# Design review: an antibody Fv against a Bacteroidota DUF2007 domain-containing protein

The starting design was an antibody Fv modelled against a largely helical face of a DUF2007 domain-containing protein from Bacteroidota.

Target sequence: MAADELIHIYSGSFLNAQFVANVLDENNIKCMVKDDYQNSIIAGWVSPGSENSVRVFVAKKDVEAAKEVIKNARD

Starting design: VH: QVQLVQSGAEVKKPGASVKVSCKASGYTFTDSRIHWVRQAPGQGLEWMGWISPYSGRTNFAQIFQGRVTLTRDTSISTAYMDLNRLKSDDTAVYYCARGRPPEGPSYRRGMDVWGAGTTVTVSS VL: DIQMTQSPSSLSASVGDRVTITCQASQDVRKYFNWYQQQPGKAPKLLIYDASKLETGVPSRFSGSGSGTDFTFTISSLQPEDIGTYYCQQDFVTATFGGGTKLEIK

Predicted starting complex, target first:
């Protein structure tokens, strides 16, 4: 088993990042979502919501396919 | 022909749980989300959640968080909705519906195929 | 959750009338927006998807428009078979429905 390198491909609000993750899933592309706003709440401090607080990552082999899927979904 | 076949009607007591099945046929089960939507007598449609049969990912309406569990068995093309801690106001018809498969990368096209519904009655 | 405010909750119209139903989403859902008809005793039926695209087999008197937060559904010339309840629905991330519009024929 080899660990795939995860590449950051999208940043956005919680809602928009969830949309991106869902679109990738519908196209059979696995992704990882990191929600930095939720981490701030868990650590016992609260910051204002950020338009780009949630990041989406995919395996290196999927980067080009993922970018195309995201581009088509925004149009 | 595309269809979703749901399990039969259920009568339950308050506090019990219910599990409704939804068997898909006529399409590739893992290509489309399965939504669960209920309708109380004389009321409107209430979306409960969806499951991706591909990944098992789920999303729920806030009011059902912690009470509903959505699962699937891809080997038999079947989705399941489990609702626990039933109350009398959970009496409704429960539908499963297919989120239309994408035509090209990225589209959602509404809930194009619906099951016939499963009546769940919760009474003392 | 994204909330959908659908108006009106009911309306009564005559055959041949133009009928307009509106929905407002609490957040931007782009064009991920659908319209359904439900006749008594039946499961809902998809009419319009992607805000404005007509589902196969749906008569051309049905149409939809809008993007973002404001959406409109129109029946250009009401027919007797159009009786039922109409629902708007966003499907951007979740898939919430509006409260419905019960359409009656005078």
């Amino acid at each position: 088993m080899a660990a795939d390198e995860l590449i950051h491909i999208y940043s956005g609000s919680f809602l928009n990042a969830q949309f991106v993750a869902n679109v990738l899933d519908e196209n059979n592309i696995k992704c990882m979502v990191k929600d930095d706003y939720q981490n701030s709440i868990i650590a016992g401090w609260v910051s204002p919501g950020s338009e780009n607080s949630v990041r989406v990552f995919v395996a290196k082999k999927d980067v080009e396919a993922a970018k195309e899927v995201i581009k088509n979904a925004r149009d | 022909q595309v269809q979703l076949v749901q399990s039969g009607a259920e009568v339950k007591k308050p506090g019990a749980s219910v599990k409704v099945s939804c068997k898909a046929s006529g399409y590739t089960f893992t290509d489309s989300r399965i939504h669960w939507v209920r309708q109380a007598p004389g009321q409107g449609l209430e979306w409960m959640g969806w499951i991706s049969p591909y990944s098992g990912r789920t999303n729920f309406a806030q009011i059902f968080q912690g009470r509903v569990t959505l699962t699937r068995d891809t080997s038999i093309s079947t989705a399941y909705m489990d609702l626990n801690r039933l109350k009398s106001d959970d009496t409704a018809v429960y539908y499963c519906a297919r989120g239309r498969p994408p035509e090209g990368p990225s589209y959602r096209r509404g809930m194009d195929v619906w099951g016939a519904g499963t009546t769940v009655t919760v009474s003392s | 959750d994204i909330q959908m405010t659908q108006s009106p909750s009911s309306l009564s119209a005559s055959v041949g009338d133009r009928v307009t139903i509106t929905c407002q989403a609490s957040q931007d859902v782009r064009k991920y927006f659908n319209w359904y008809q439900q006749q008594p005793g039946k499961a809902p039926k998809l009419l319009i998807y992607d805000a404005s695209k007509l589902e196969t087999g749906v008569p051309s008197r049905f149409s939809g428009s809008g993007s973002g937060t404001d959406f409109t559904f129109t029946i250009s010339s009401l027919q007797p078979e159009d009786i039922g309840t109409y629902y708007c629905q966003q499907d951007f991330v979740t898939a919430t429905f509006g409260g419905g519009t019960k359409l009656e024929i005078k």

Numbering is sequential along each chain. Binder residues are marked VH or VL, and unmarked residues belong to the target.

VL sat over the hydrophobic Leu15 and Phe19, while CDR-H1 and CDR-H2 met the polar Asn22, Asp25, Glu26 and Asn28. CDR-H3 reached both Glu26 and a second helix carrying Val69, Asn72 and Ala73.

All structures and binding changes described here were predicted by computation, not observed in experiments. Each round was built on and compared with the best design so far, the incumbent.

## Round 1

VL Tyr32→Val + VL Phe92→Pro was predicted to destabilize the complex severely. Both aromatic rings had rested on Phe19, with VL Phe92 also covering Leu15 and VL Tyr32 hydrogen-bonding to the Ala73 backbone. The variant could not be placed reliably, perhaps because the smaller side chains left this hydrophobic patch uncovered.

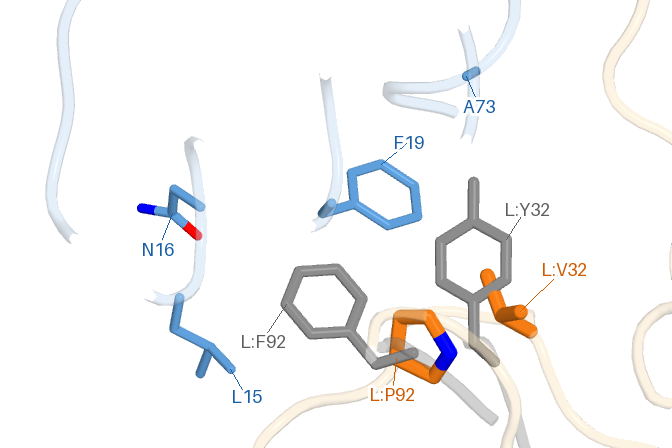
VL Phe92→Pro and VL Tyr32→Val near Leu15, Asn16, Phe19 and Ala73, with old side chains gray, new ones orange and target residues blue. In every panel, a dashed line is a polar contact in that particular model; the text goes by what most predictions agree on, which may be fewer bonds.

## Round 2

VH Arg57→Ser + VH Pro105→Gln was predicted to be harmless, with no gain to displace the incumbent. VH Arg57 had hydrogen-bonded to Asn22 and lain against Asp25, and VH Pro105 had rested on Val69 and Asn72. Their replacements only grazed the target, but VH Tyr107 settled onto Ala73, possibly compensating.

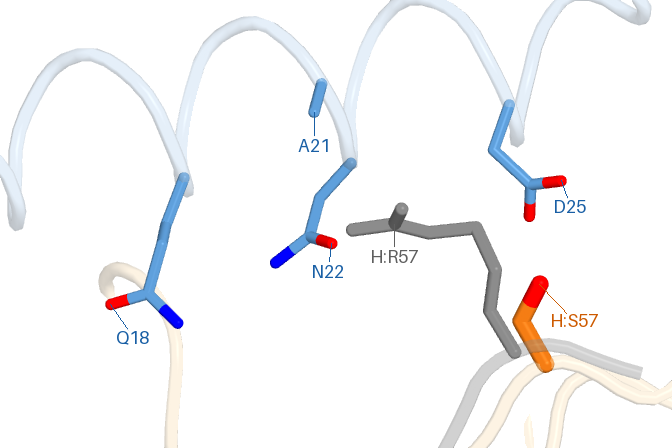
VH Arg57→Ser beside Gln18, Ala21, Asn22 and Asp25.

## Round 3

With VH Tyr54→Trp + VH Tyr107→Pro, the Fv was predicted to bind more tightly, and it became the incumbent. In CDR-H2, tryptophan gave up the tyrosine's hydrogen bond to the Asn28 backbone but spread across Asp25, Asn28, Ile29 and Lys30. In CDR-H3, proline nestled against Val23 and Ala73, where tyrosine had made no lasting contact.

VH Arg109 also gained a salt bridge to Glu26, while VH Arg33 loosened from Asn22 and VL Arg30 from Asn16 and Phe19. Broader packing plausibly outweighed these losses, though neither replacement was tested alone.

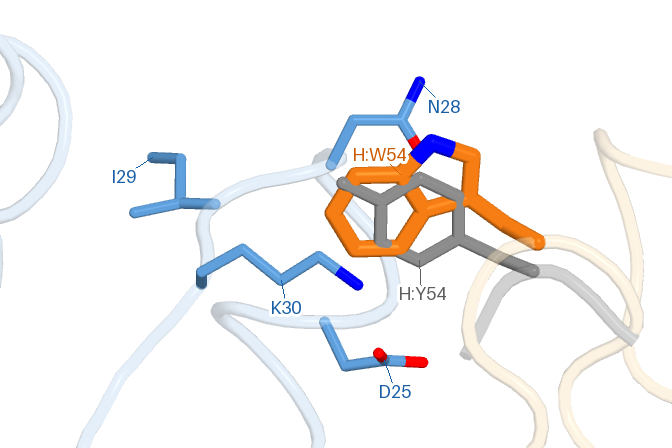
VH Tyr54→Trp beside Asp25, Asn28, Ile29 and Lys30.

## Round 4

Predicted binding was essentially unchanged by VH Pro105→Gly + VL Asp91→Asn, and the incumbent stayed. Glycine lost the proline's packing on Val69 and Asn72 and its backbone hydrogen bond to Asn27. VL position 91 engaged the target in neither form. New contacts may have balanced the loss: VH Arg33 paired with Asp25, VH Pro102 met Glu26, and VL Arg30 hydrogen-bonded to Asn16.

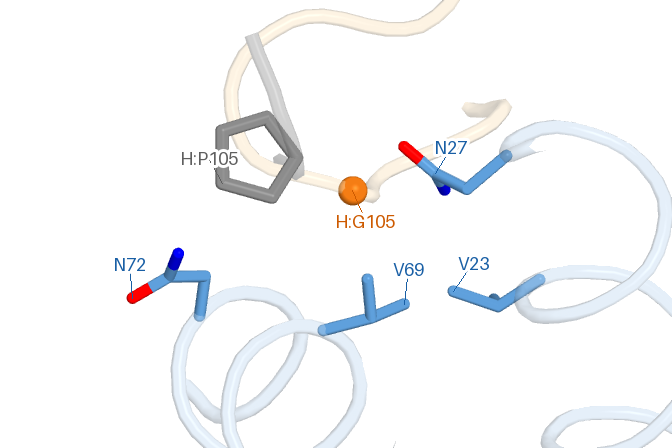
VH Pro105→Gly near Val23, Asn27, Val69 and Asn72.

## Round 5

VH Arg100→Met + VL Asp91→Asn was predicted to be neutral and was not kept. Neither position held a persistent target contact before or after, which probably explains why removing both charges mattered so little.

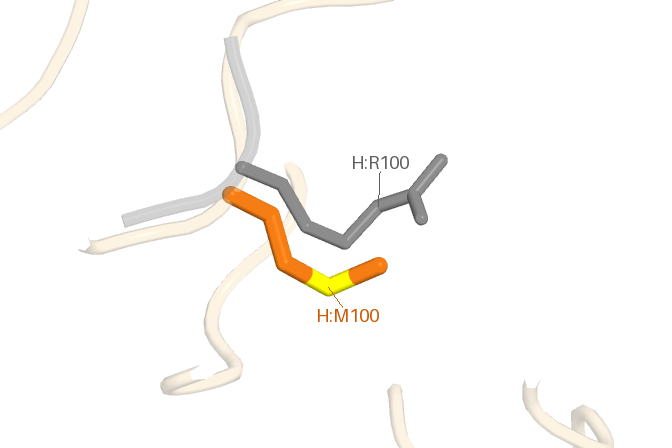
VH Arg100→Met, with no target residue close enough to be drawn.

## Round 6

VH Arg33→Gln + VH Trp54→Gln + VH Pro105→Gln + VL Val93→Asn was predicted to be very harmful, and no dependable binding pose emerged. Polar amides displaced VH Trp54 from the Asp25–Lys30 stretch and VL Val93 from Leu15, Gln18 and Phe19. These seem the likelier causes, since VH Arg33 had only brushed the target and VH Gln105 had been tolerated in round 2.

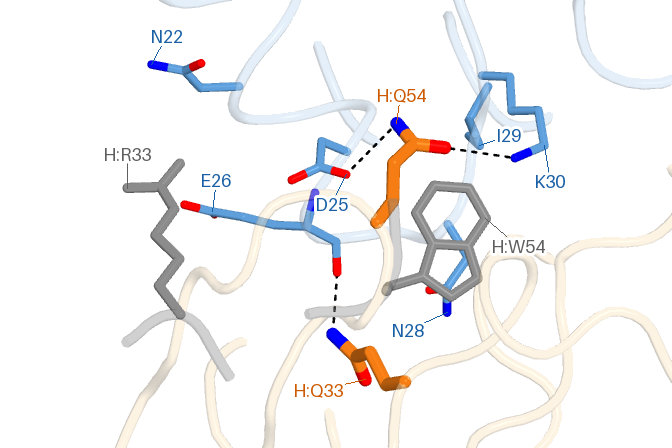
VH Trp54→Gln and VH Arg33→Gln near Asn22, Asp25, Glu26, Asn28, Ile29 and Lys30.

## Round 7

The variant with VH Ser106→Gly + VH Pro107→Ala + VH Arg109→Ser + VL Val93→Ser was predicted to bind more weakly. VH position 106 remained peripheral, but VH Ala107 lost the proline's fit against Val23 and Ala73. VH Ser109 could not sustain the Glu26 salt bridge, which passed to VH Arg108. VL Ser93 kept Gln18 and Phe19 and gained a backbone hydrogen bond to Asn22, but released Leu15. Reduced hydrophobic coverage may explain the decline.

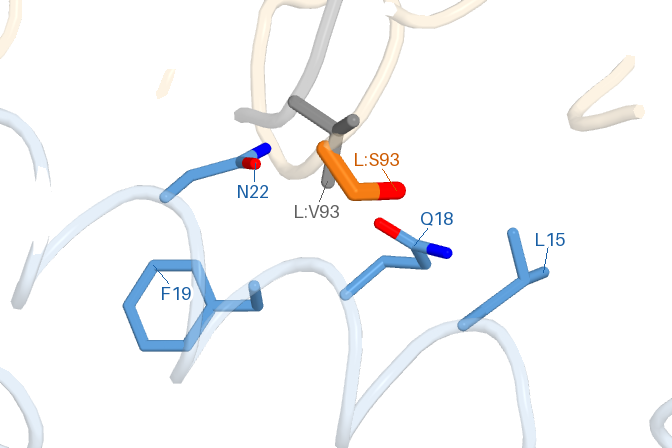
VL Val93→Ser beside Leu15, Gln18, Phe19 and Asn22.

## Round 8

VH Trp54→Tyr + VH Pro105→Gly was predicted to destabilize the complex. Tyrosine recovered its hydrogen bond to the Asn28 backbone but lost the packing on Asp25, Ile29 and Lys30. Glycine kept the backbone bond to Asn27 while leaving Val69 and Asn72. Because that glycine had been tolerated in round 4, the smaller ring at VH position 54 was the likelier cause.

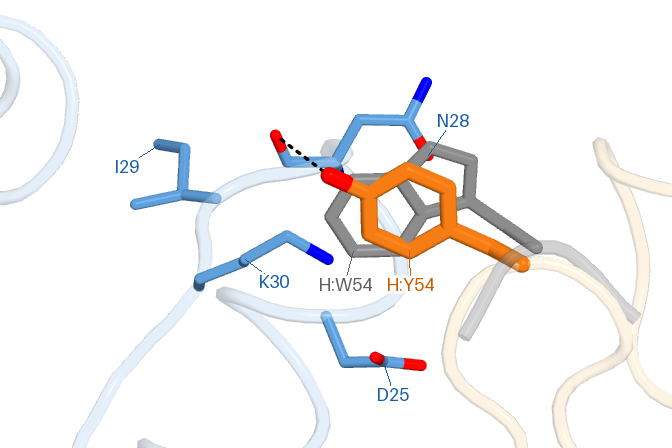
VH Trp54→Tyr beside Asp25, Asn28, Ile29 and Lys30.

## Round 9

VH Arg33→Asn + VH Trp50→Asn + VH Pro102→Arg + VL Tyr32→Trp was predicted to be helpful, and all of these replacements passed into the new incumbent. VH Arg102 lay along Asn27, whereas proline had merely skimmed Glu26. VL Trp32 stayed on Phe19 without the tyrosine's hydrogen bond to Ala73, and VH position 33 remained marginal.

VH Asn50 gave up the tryptophan's contact with Asn22, which gained a hydrogen bond from VH Asn59. Removing bulk may have given this target amide better access to polar partners, but no single replacement could be credited.

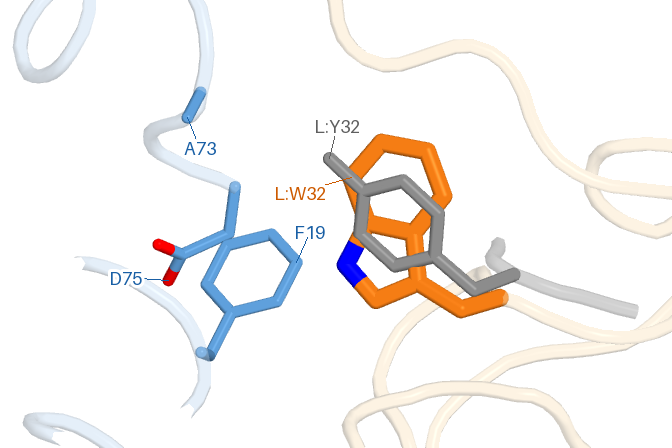
VL Tyr32→Trp near Phe19, Ala73 and Asp75.

## Round 10

Much weaker binding was predicted for VH Ser55→Thr + VH Ser106→Asn. Threonine preserved the hydrogen bond to Asp25 and added packing there, while VH position 106 still only grazed Asn72. However, VH Trp54 lost contact with Asp25, and VH Asn59 lost its bond to Asn22. The added methyl group may have disturbed CDR-H2, although the contacts hardly account for so large a drop.

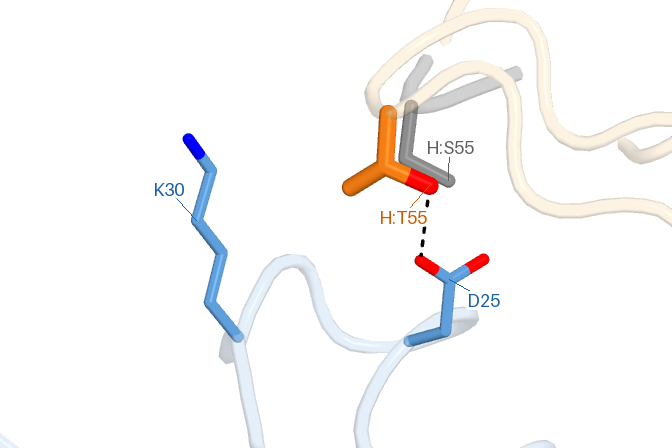
VH Ser55→Thr near Asp25 and Lys30.

## Round 11

VH Asn33→Phe + VH Arg57→Ile + VH Arg109→Tyr + VL Arg30→Leu was predicted to be strongly harmful. VH Phe33 gained packing on Glu26, and VL position 30 stayed peripheral. VH Ile57 still touched Asp25 but lost the arginine's contact with Ala21 and hydrogen bonds to Gln18 and Asn22.

VH Tyr109 left Glu26, with VH Arg108 again supplying the salt bridge, and VL Val93 lost the backbone bond to Asn22 that it made in the incumbent. Hydrophobic side chains probably suited this polar, acidic surface poorly, and shedding positive charge may have added to the cost.

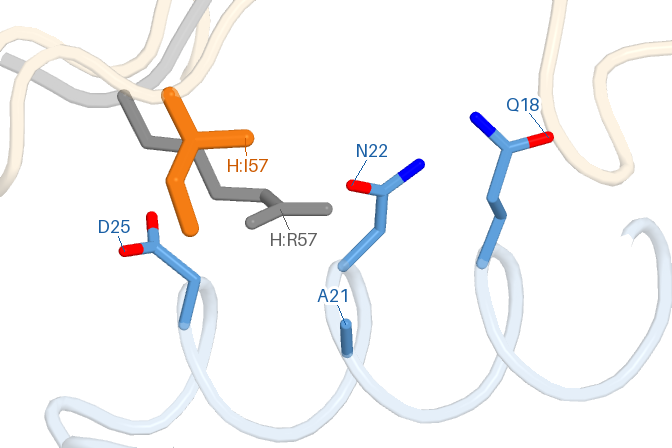
VH Arg57→Ile beside Gln18, Ala21, Asn22 and Asp25.

## Round 12

The complex was predicted to be less stable with VH Ser55→Ala + VL Phe92→Tyr. VL Tyr92 retained Leu15 and Phe19 and added a hydrogen bond to Asn16, while VH Ala55 had no hydroxyl to offer Asp25. Elsewhere, VH Asn33 bonded to Glu26 and VH Pro105 slipped off Asn72. The missing bond to Asp25 was the most plausible cost.

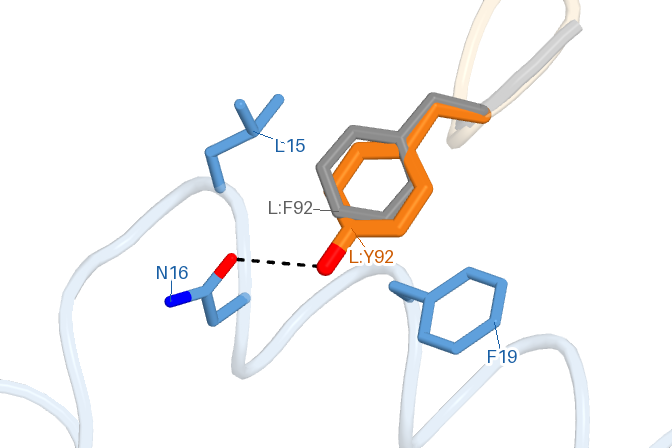
VL Phe92→Tyr beside Leu15, Asn16 and Phe19.

## Round 13

VH Ser52→Glu + VH Gly104→Asn was predicted to destabilize the complex greatly, leaving its pose uncertain. VH Ser52 had hydrogen-bonded to Asp25, so glutamate probably brought like charges together in a space suited to a small donor. VH Gly104 had only skirted Asn27, but a side chain there might have strained CDR-H3.

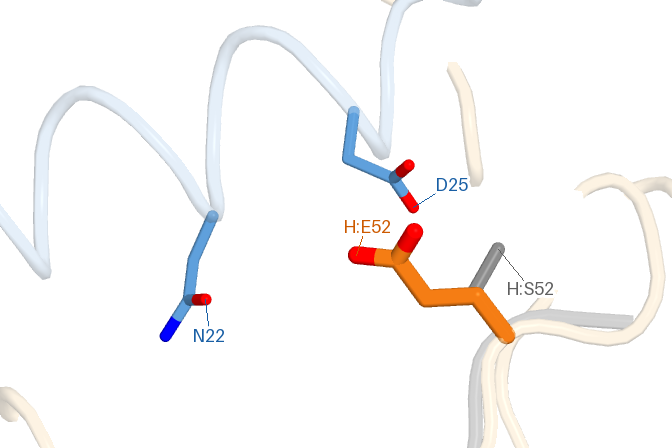
VH Ser52→Glu near Asn22 and Asp25, with the variant laid onto the earlier design's pose.

## Round 14

With VH Trp54→Asp + VH Gly104→Lys + VH Pro107→Leu + VL Asp28→Phe, the Fv was predicted to bind far more weakly. VH Asp54 lost the tryptophan's broad footprint and only brushed Asn28. VH Leu107 abandoned the proline's seat on Phe19, Val23 and Ala73, suggesting that shape mattered there as well as hydrophobicity.

Neither VH Lys104 nor VL Phe28 found a stable contact. VH Arg102 moved from Asn27 to a salt bridge with Asp25, which evidently did not compensate.

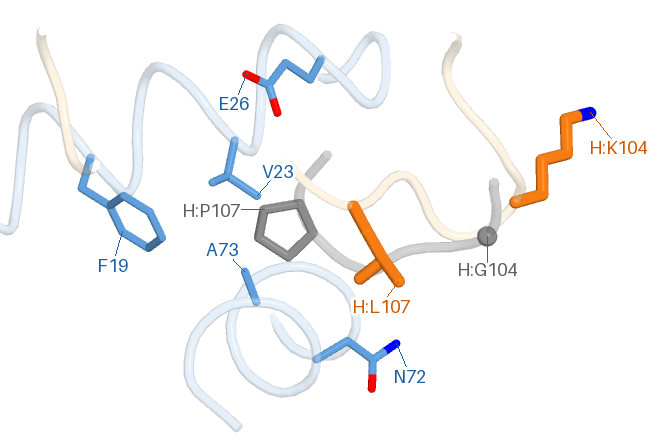
VH Pro107→Leu and VH Gly104→Lys near Phe19, Val23, Glu26, Asn72 and Ala73.

## Round 15

VH Ser55→Leu + VH Asn59→Ser + VH Arg109→Ile + VL Gln27→Leu was predicted to be highly harmful, and no reliable complex was obtained. The VH replacements removed side chains that had bonded to Asp25, Asn22 and Glu26, respectively, whereas VL Gln27 had scarcely reached Leu15. Disrupting these polar contacts together was the likely cause.

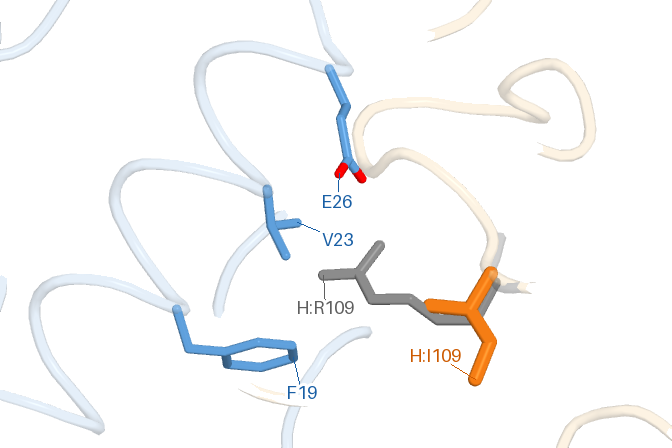
VH Arg109→Ile near Phe19, Val23 and Glu26, with the variant laid onto the earlier design's pose.

## The final design

The best design was the incumbent from round 9. It carried VH Arg33→Asn + VH Trp50→Asn + VH Tyr54→Trp + VH Pro102→Arg + VH Tyr107→Pro + VL Tyr32→Trp. It was predicted to bind far more tightly than the starting design, with moderate confidence in the modelled interface.

Final design: VH: QVQLVQSGAEVKKPGASVKVSCKASGYTFTDSNIHWVRQAPGQGLEWMGNISPWSGRTNFAQIFQGRVTLTRDTSISTAYMDLNRLKSDDTAVYYCARGRPREGPSPRRGMDVWGAGTTVTVSS VL: DIQMTQSPSSLSASVGDRVTITCQASQDVRKWFNWYQQQPGKAPKLLIYDASKLETGVPSRFSGSGSGTDFTFTISSLQPEDIGTYYCQQDFVTATFGGGTKLEIK

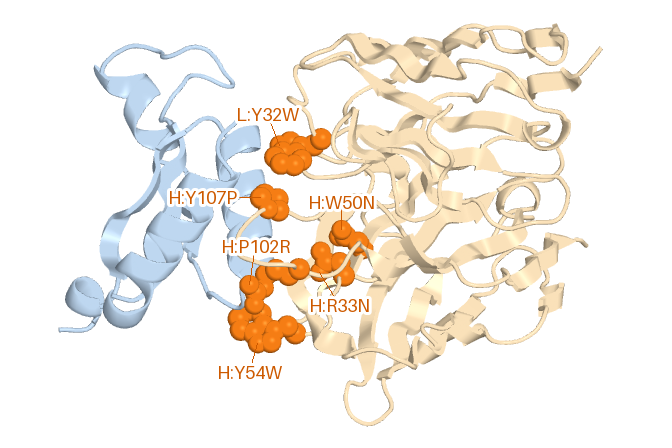
The whole final complex, with the target pale blue, the binder pale orange and side chains that differ from the start shown as orange spheres.

## What the target wants

The predictions favored hydrophobic cover for Leu15 and Phe19, from aromatic rings at VL positions 32 and 92 and from VL Val93. They also favored the compact VH Pro107 against Phe19, Val23 and Ala73, and the broad ring of VH Trp54 across Asp25, Asn28, Ile29 and Lys30.

On the polar surface, they favored small hydroxyl donors at VH Ser52 and VH Ser55 for Asp25, and a positive partner for Glu26, best supplied by VH Arg109. VH Arg57 and VH Asn59 bonded to Asn22, and VH Arg102 lay along Asn27. An earlier design tolerated losing VH Arg57, and VH positions 100 and 105 and VL position 91 also appeared permissive.

The predictions disfavored smaller side chains over Phe19 or at VH position 54, acidic residues near Asp25, and hydrophobic replacements for the polar contacts. Even threonine at VH position 55 was suspect. Because replacements were always tested in combination, these preferences remain inferences about individual positions.